Sequence changes at a modelled antibody interface with methyl-CpG-binding domain protein 3

The antibody Fv described here covers a mostly polar surface of human methyl-CpG-binding domain protein 3, where strands rich in lysine and arginine meet proline- and glycine-containing loops and a short helix. The heavy chain covers the strands and the helix, and the light chain sits over a neighbouring loop. All structures and binding effects reported here are computed from models, and none has been tested by experiment. Residues are numbered sequentially along each chain.

Target sequence: GSMERKRWECPALPQGWEREEVPRRSGLSAGHRDVFYYSPSGKKFRSKPQLARYLGGSMDLSTFDFRTGKMLM

Starting antibody: VH: QVQLKQSGAELVRPGASVKLSCKASGYTFTDHAINWLKKRPGQGLEWIARILPDDDDAYYNENFKDKATLTAEKSSSNVYMQLSSLTSEDSAVYFCARLTEDPLPGALLGLDVWGTGTTVTVSS VL: DIVMTQSQKFMSTSGGDRVSITCKTSQNGKNYLAWFQQKPGQSPKLLIYSGSNRYTGVSDRFTGSGSGTEFIFTISYAQSEDLADYFCHQLSKKSITFGAGTKLELK

In the starting model, heavy-chain Arg50, Asp55 and Tyr59 in CDR-H2 hydrogen-bond to the target backbone at Ser41, Lys44 and Gly42, while Leu52 packs on Gly42 and Lys43 and Asp54 forms a salt bridge with Lys43. In CDR-H3, Glu101 hydrogen-bonds to Ser39, Ser41 and Tyr54. Light-chain Asn31 and Tyr32 contact Gln15. Each design below is compared with the baseline, the best design so far.

The first design combines heavy-chain T100K with light-chain Y32F and K93P. Thr100 has no steady target contact; Tyr32, in CDR-L1, hydrogen-bonds to the backbone of Gln15 and packs on Gln15, Gly16 and Pro40; Lys93, in CDR-L3, only grazes Glu18 and Pro40. As for this trio, the binder is predicted to end up binding better, and all three replacements enter the baseline. Phe32 loses the hydrogen bond but keeps the packing, and Pro93 packs on Glu18. The retained aromatic ring probably explains why the lost hydroxyl is tolerated. Elsewhere, the Asp54 salt bridge disappears and the backbone of heavy-chain Asp31 hydrogen-bonds to Lys43.

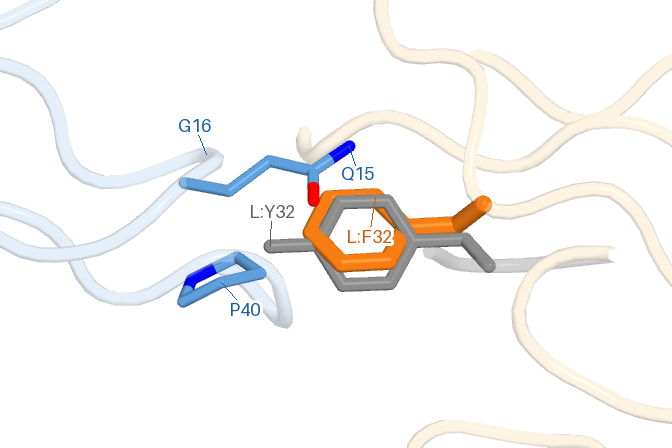
Light-chain Y32F near target Gln15, Gly16 and Pro40, with the old side chain in gray, the new one in orange and target residues in blue. The close-ups each come from a single predicted structure, whose polar contacts are dashed; the text goes by what most predictions agree on, which may be fewer bonds.

The next design carries heavy-chain Y59F, E101D and L104V. Tyr59 hydrogen-bonds to the backbone of Gly42 and packs there; Glu101 bonds to Ser39, Ser41 and Tyr54; Leu104 packs on Ser58 and hydrogen-bonds to it through its own backbone. Under these replacements, binding to the target is predicted to be far worse, and the baseline stands. The model finds no reliable placement, so new contacts cannot be read. Aspartate keeps the charge of Glu101 but is shorter, which may cost some of its hydrogen bonds.

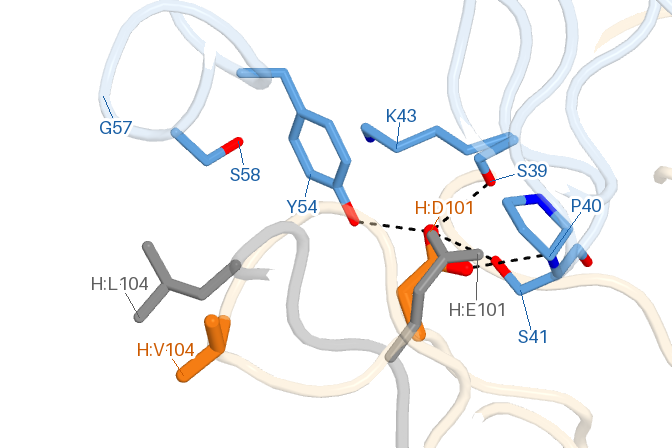
Heavy-chain E101D and L104V near target Ser39, Pro40, Ser41, Lys43, Tyr54, Gly57 and Ser58.

Heavy-chain L52R, L99Y and P103Q are then combined with light-chain F32Y. Leu52 packs on Gly42 and Lys43, Leu99 on Ser41, and Pro103 on Tyr54, with a backbone hydrogen bond to Ser58; Phe32 packs on Gln15, Gly16 and Pro40. What this set produces, where the target is concerned, is much weaker predicted binding, so none of it is kept. The interface is again unresolved. Arg52 would bring positive charge towards Lys43, a likely source of repulsion.

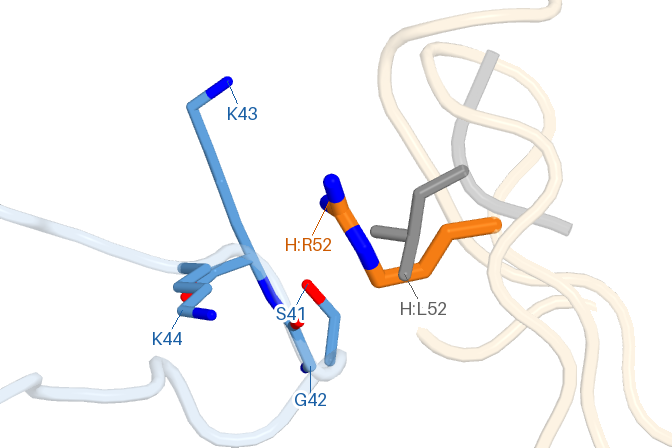
Heavy-chain L52R near target Ser41, Gly42, Lys43 and Lys44.

Another design pairs heavy-chain L99T and P103N with light-chain L91N and K94R. Leu99 packs on Ser41 and Pro103 on Tyr54; in CDR-L3, Leu91 lightly touches Pro40 and Lys94 lies near the like-charged Arg7. If we introduce these four, what the model leads us to expect is far looser binding, and the baseline does not change. No trustworthy pose emerges. Three of the replacements trade nonpolar side chains for polar ones, which probably weakens packing.

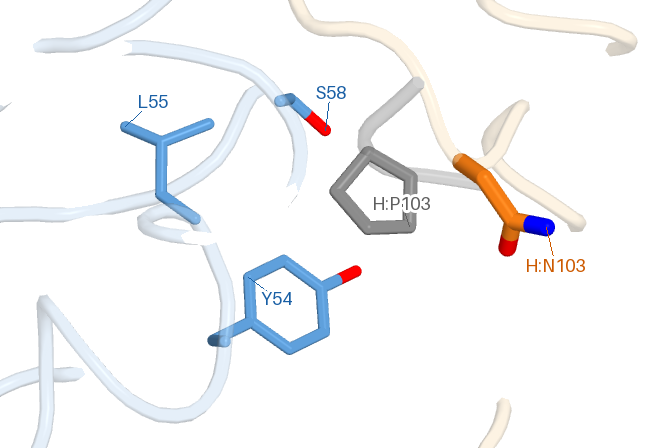
Heavy-chain P103N, laid onto the earlier design's pose, near target Tyr54, Leu55 and Ser58.

Heavy-chain L52A and L104Y come next, with light-chain K30N. Leu52 packs on Gly42 and Lys43, Leu104 on Ser58, and Lys30, in CDR-L1, on Gln15. The L52A, L104Y and K30N form of the binder is predicted to grip the target far less tightly, and it is set aside. Its contacts cannot be assigned with confidence. Alanine leaves little side chain to cover Gly42 and Lys43, a plausible part of the loss.

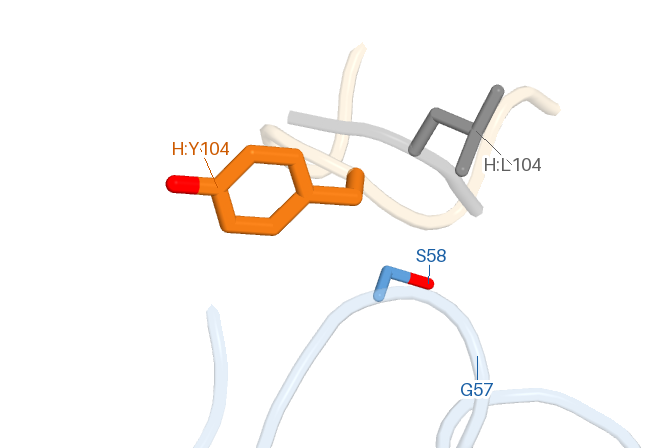
Heavy-chain L104Y near target Gly57 and Ser58.

The following design has heavy-chain D31T, D55Y and P103I plus light-chain K30G. The backbone of Asp31 hydrogen-bonds to Lys43, Asp55 lightly touches Lys44 and Arg46, Pro103 packs on Tyr54, and Lys30 packs on Gln15. As for this combination, the binder is modelled as ending up far worse at binding; the baseline is retained. The placement is too uncertain to show new contacts. Tyr55 lacks the negative charge that suits neighbouring Lys44 and Arg46, which may contribute.

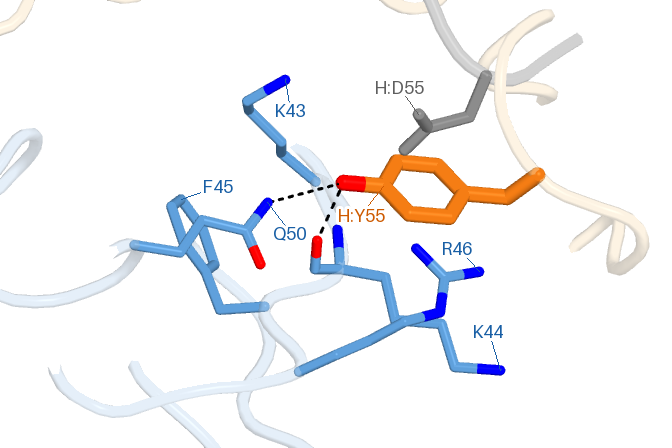
Heavy-chain D55Y near target Lys43, Lys44, Phe45, Arg46 and Gln50.

Heavy-chain L99W and L109S are joined by light-chain K30S and L91V. Leu99 packs on Ser41, Leu109 on Pro40 and Lys30 on Gln15, while Leu91 brushes Pro40. Under this set, binding to the target is predicted to be far worse, and no replacement is carried forward. The new side chains have no dependable positions. Serine at 109 offers less nonpolar surface to Pro40 than leucine, one possible reason.

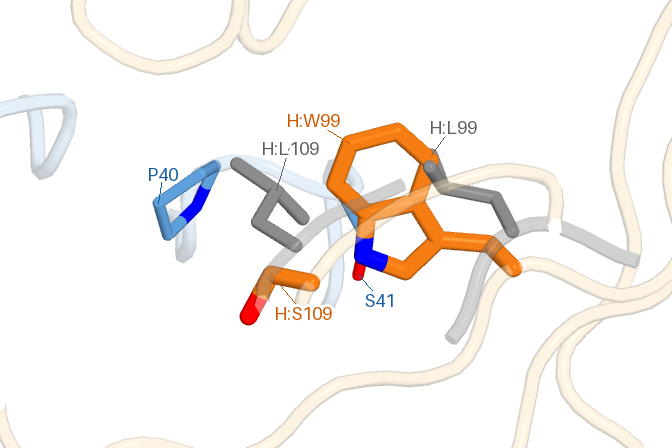
Heavy-chain L99W and L109S near target Pro40 and Ser41.

The next set is entirely heavy-chain: L52T, D55R, L99M and E101I. Leu52 packs on Gly42 and Lys43, Asp55 lies beside Lys44 and Arg46, Leu99 packs on Ser41, and Glu101 hydrogen-bonds to Ser39, Ser41 and Tyr54. What these replacements produce, where the target is concerned, is much weaker predicted binding, leaving the baseline as it is. The binding pose is not defined. Isoleucine cannot replace the side-chain hydrogen bonds of Glu101, which probably matters.

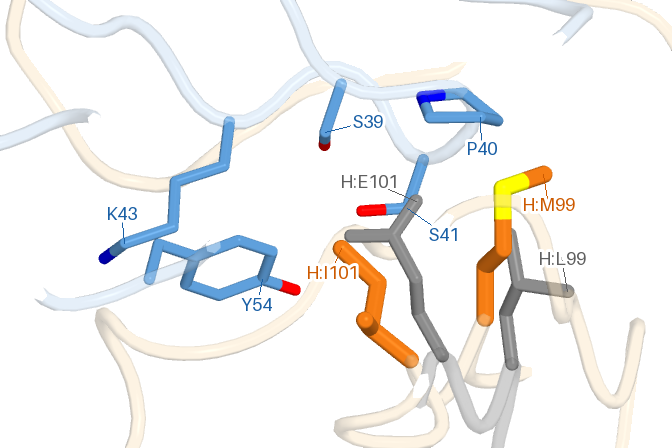
Heavy-chain E101I and L99M near target Ser39, Pro40, Ser41, Lys43 and Tyr54.

Heavy-chain E101N and L109V are now tried with light-chain K94Q. Glu101 holds its hydrogen bonds to Ser39, Ser41 and Tyr54, Leu109 packs on Pro40, and Lys94 sits near Arg7. If we introduce this trio, what the predictions show is far looser binding, and the baseline remains. No settled interface is available. Asparagine is shorter than glutamate and uncharged, so it may not satisfy the same polar partners.

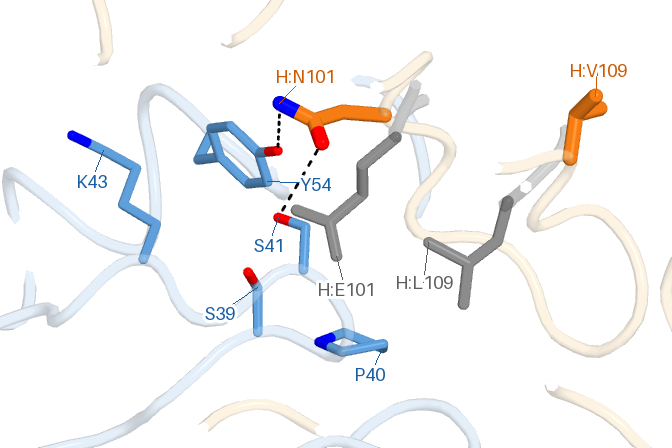
Heavy-chain E101N and L109V near target Ser39, Pro40, Ser41, Lys43 and Tyr54.

Heavy-chain L52F, D54E, D102E and L104R make up another design. Leu52 packs on Gly42 and Lys43, Asp54 and Asp102 have no steady contact, and Leu104 packs on Ser58. The form of the binder with these four is predicted to grip the target more tightly, and all four join the baseline. Phe52 keeps the packing, Glu54 forms a salt bridge with Lys43, and Arg104 lightly touches Leu55 and Ser58. Asp57 gains a salt bridge with Arg46, Tyr59 moves from Gly42 to Tyr38, and Pro105 packs on Pro14. The added opposite-charge pairs may explain part of the gain.

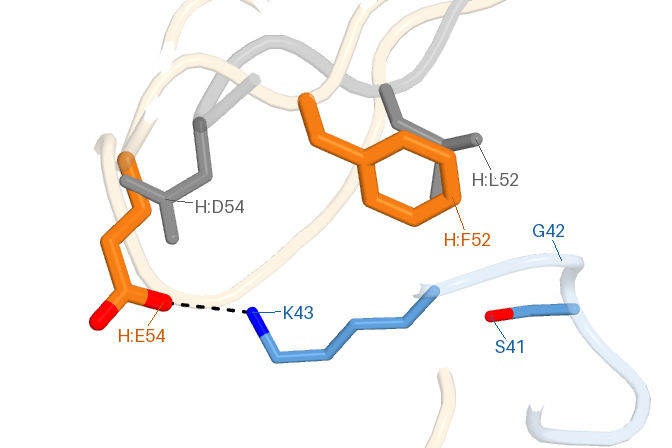
Heavy-chain L52F and D54E near target Ser41, Gly42 and Lys43.

Heavy-chain F52N, D55Y and P103I are next combined with light-chain K94D. Phe52 packs on Gly42 and Lys43, Asp55 forms a salt bridge with Arg46, Pro103 packs on Tyr54, and Lys94 packs on Arg7. As for this group, the binder is expected to end up binding far worse, so it is dropped. The model gives no firm pose. Tyrosine at 55 cannot maintain the salt bridge to Arg46, a likely cost.

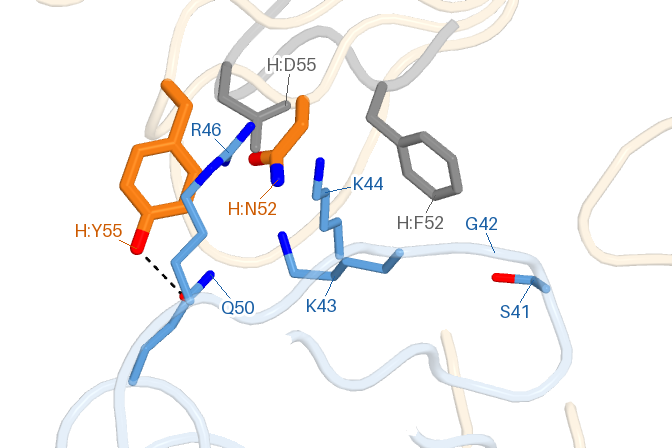
Heavy-chain D55Y and F52N near target Ser41, Gly42, Lys43, Lys44, Arg46 and Gln50.

Heavy-chain Y59L and L108T are tested with light-chain P93D and K94E. Tyr59 packs on Tyr38, Leu108 on Pro40 and Ser41, Pro93 on Glu18 and Pro40, and Lys94 on Arg7. Under these four, binding to the target is predicted to be far worse, and the baseline holds. The binder shifts: Leu59, Thr108 and Glu94 lack steady contacts, and the Arg50 and Asp57 bonds are lost. Asp93 now lies near Glu18, where like charges probably repel.

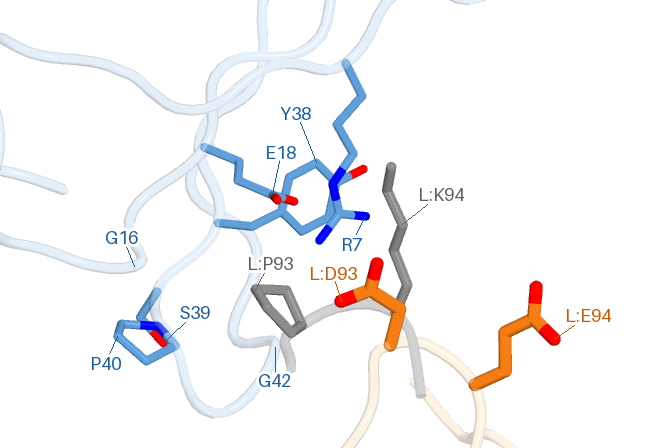
Light-chain P93D and K94E near target Arg7, Gly16, Glu18, Tyr38, Ser39, Pro40 and Gly42.

The next design contains heavy-chain R50A, R104P and P105R with light-chain F32L. Arg50 hydrogen-bonds to the backbone of Ser41, Arg104 lightly touches Leu55 and Ser58, Pro105 packs on Pro14, and Phe32 packs on Gly16 and Pro40. What the set produces, where the target is concerned, is much weaker modelled binding, and none of it is adopted. Pro104 packs on Ser58 and Arg105 on Tyr54, but Leu32 makes only slight contact. Ala50 cannot make the side-chain hydrogen bond of Arg50, which plausibly hurts.

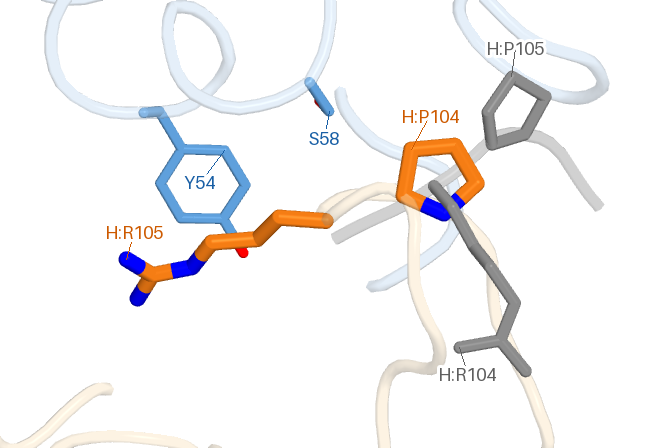
Heavy-chain P105R and R104P near target Tyr54 and Ser58, with the old binder laid onto the new pose.

Heavy-chain P103L and R104Y are then combined with light-chain K30S and F32Y. Pro103 packs on Tyr54, Arg104 grazes Leu55 and Ser58, Lys30 lightly touches Gln15, and Phe32 packs on Gly16 and Pro40. If we introduce these replacements, what we should see, by prediction, is looser binding; the baseline is kept. The pose shifts. Leu103 packs on Trp17 and Tyr54, and Tyr104 on Pro14, Ser58 and Met59, while Ser30 and Tyr32 lose steady contact. Glu54 now pairs with Arg53. With contacts both gained and lost, the model does not clearly explain the result.

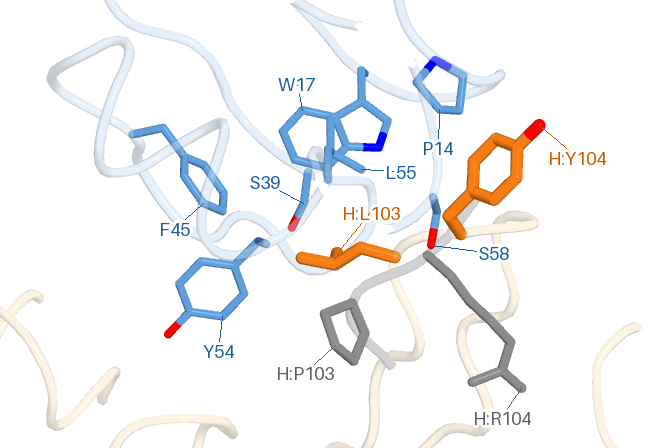
Heavy-chain P103L and R104Y near target Pro14, Trp17, Ser39, Phe45, Tyr54, Leu55 and Ser58.

Heavy-chain E54R, D57S and L99I form the following set. Glu54 and Asp57 form salt bridges with Lys43 and Arg46, respectively, and Leu99 packs on Ser41. The E54R, D57S and L99I form of the binder is predicted to grip the target far less tightly, and the baseline is unchanged. Ile99 still packs on Ser41, but Ser57 has no steady contact and Arg54 sits near Lys43. Replacing attraction with like-charge repulsion is a probable contributor.

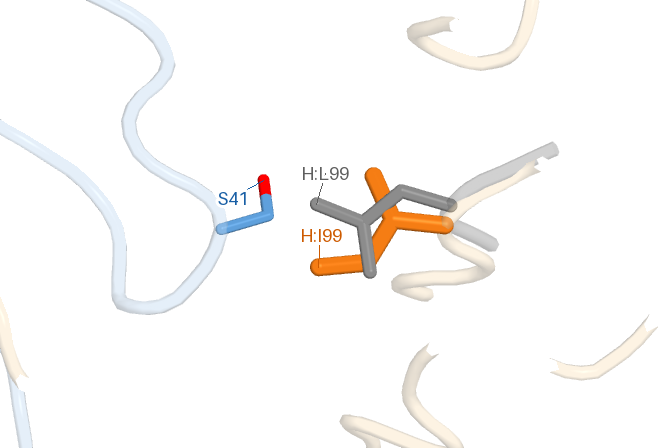
Heavy-chain L99I near target Ser41.

Heavy-chain G106P and L109I are introduced with light-chain L91I and K94T. Gly106, Leu109 and Leu91 have no steady contact, while Lys94 packs on Arg7. As for this set, the binder is predicted to end up binding better, and all four replacements are carried forward. Pro106 packs on Pro14 and Leu55, while Arg104 hydrogen-bonds to the backbone of Arg53 and packs on Gly57. Ile109 remains without steady contact, and Ile91 and Thr94 touch only lightly. Tyr59 and Pro105 lose their packing, and Glu101 loses its bond to Tyr54. The added nonpolar surface of Pro106 may help offset these losses.

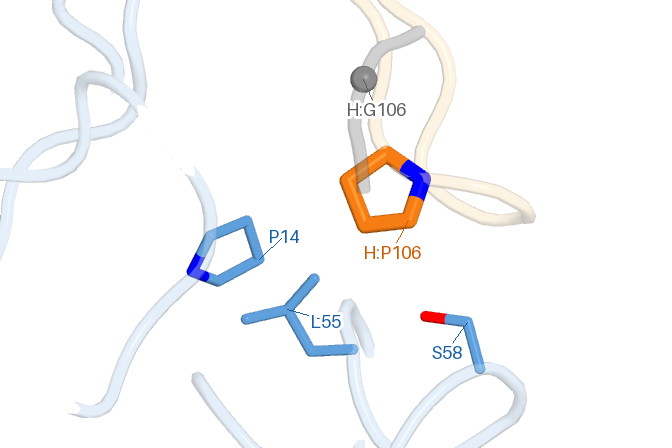
Heavy-chain G106P near target Pro14, Leu55 and Ser58.

This last design is the overall best, and its predicted binding is far better than that of the starting antibody.

Final antibody: VH: QVQLKQSGAELVRPGASVKLSCKASGYTFTDHAINWLKKRPGQGLEWIARIFPEDDDAYYNENFKDKATLTAEKSSSNVYMQLSSLTSEDSAVYFCARLKEEPRPPALIGLDVWGTGTTVTVSS VL: DIVMTQSQKFMSTSGGDRVSITCKTSQNGKNFLAWFQQKPGQSPKLLIYSGSNRYTGVSDRFTGSGSGTEFIFTISYAQSEDLADYFCHQISPTSITFGAGTKLELK

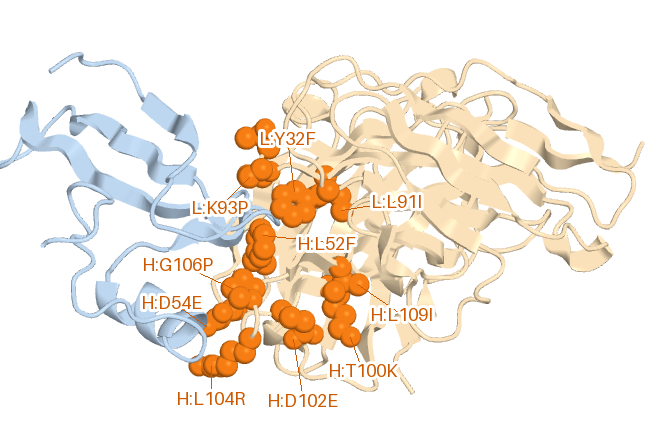
The whole final complex, with the target in pale blue, the binder in pale orange and the side chains that differ from the start as orange spheres.

Taken together, the predictions favor a binder that meets this target's basic strands with acids and its loops with compact nonpolar groups. In the heavy chain, Glu54 suits Lys43, and Asp55 and Asp57 suit Arg46; positive charge at 54 or 55 is best avoided. Position 52 favors leucine or phenylalanine over the small or polar side chains tried. Arg50 and Glu101 supply hydrogen bonds around Ser41, and even the shorter acid at 101 appears only in a much weaker design. Leu99 and Leu108 pack on Ser41, and Pro103 packs on Tyr54. Near the helix, Arg104 and Pro106 add contacts. In the light chain, Phe32 packs on Gly16 and Pro40, Pro93 packs on Glu18 and Pro40, and Lys30 can pair with Glu18; an acid at 93 is a poor match for Glu18. Tyr59 is less clear: designs replacing it fare far worse, yet the final model shows it without a steady contact. Because replacements were always tested in groups, these position-by-position preferences remain provisional.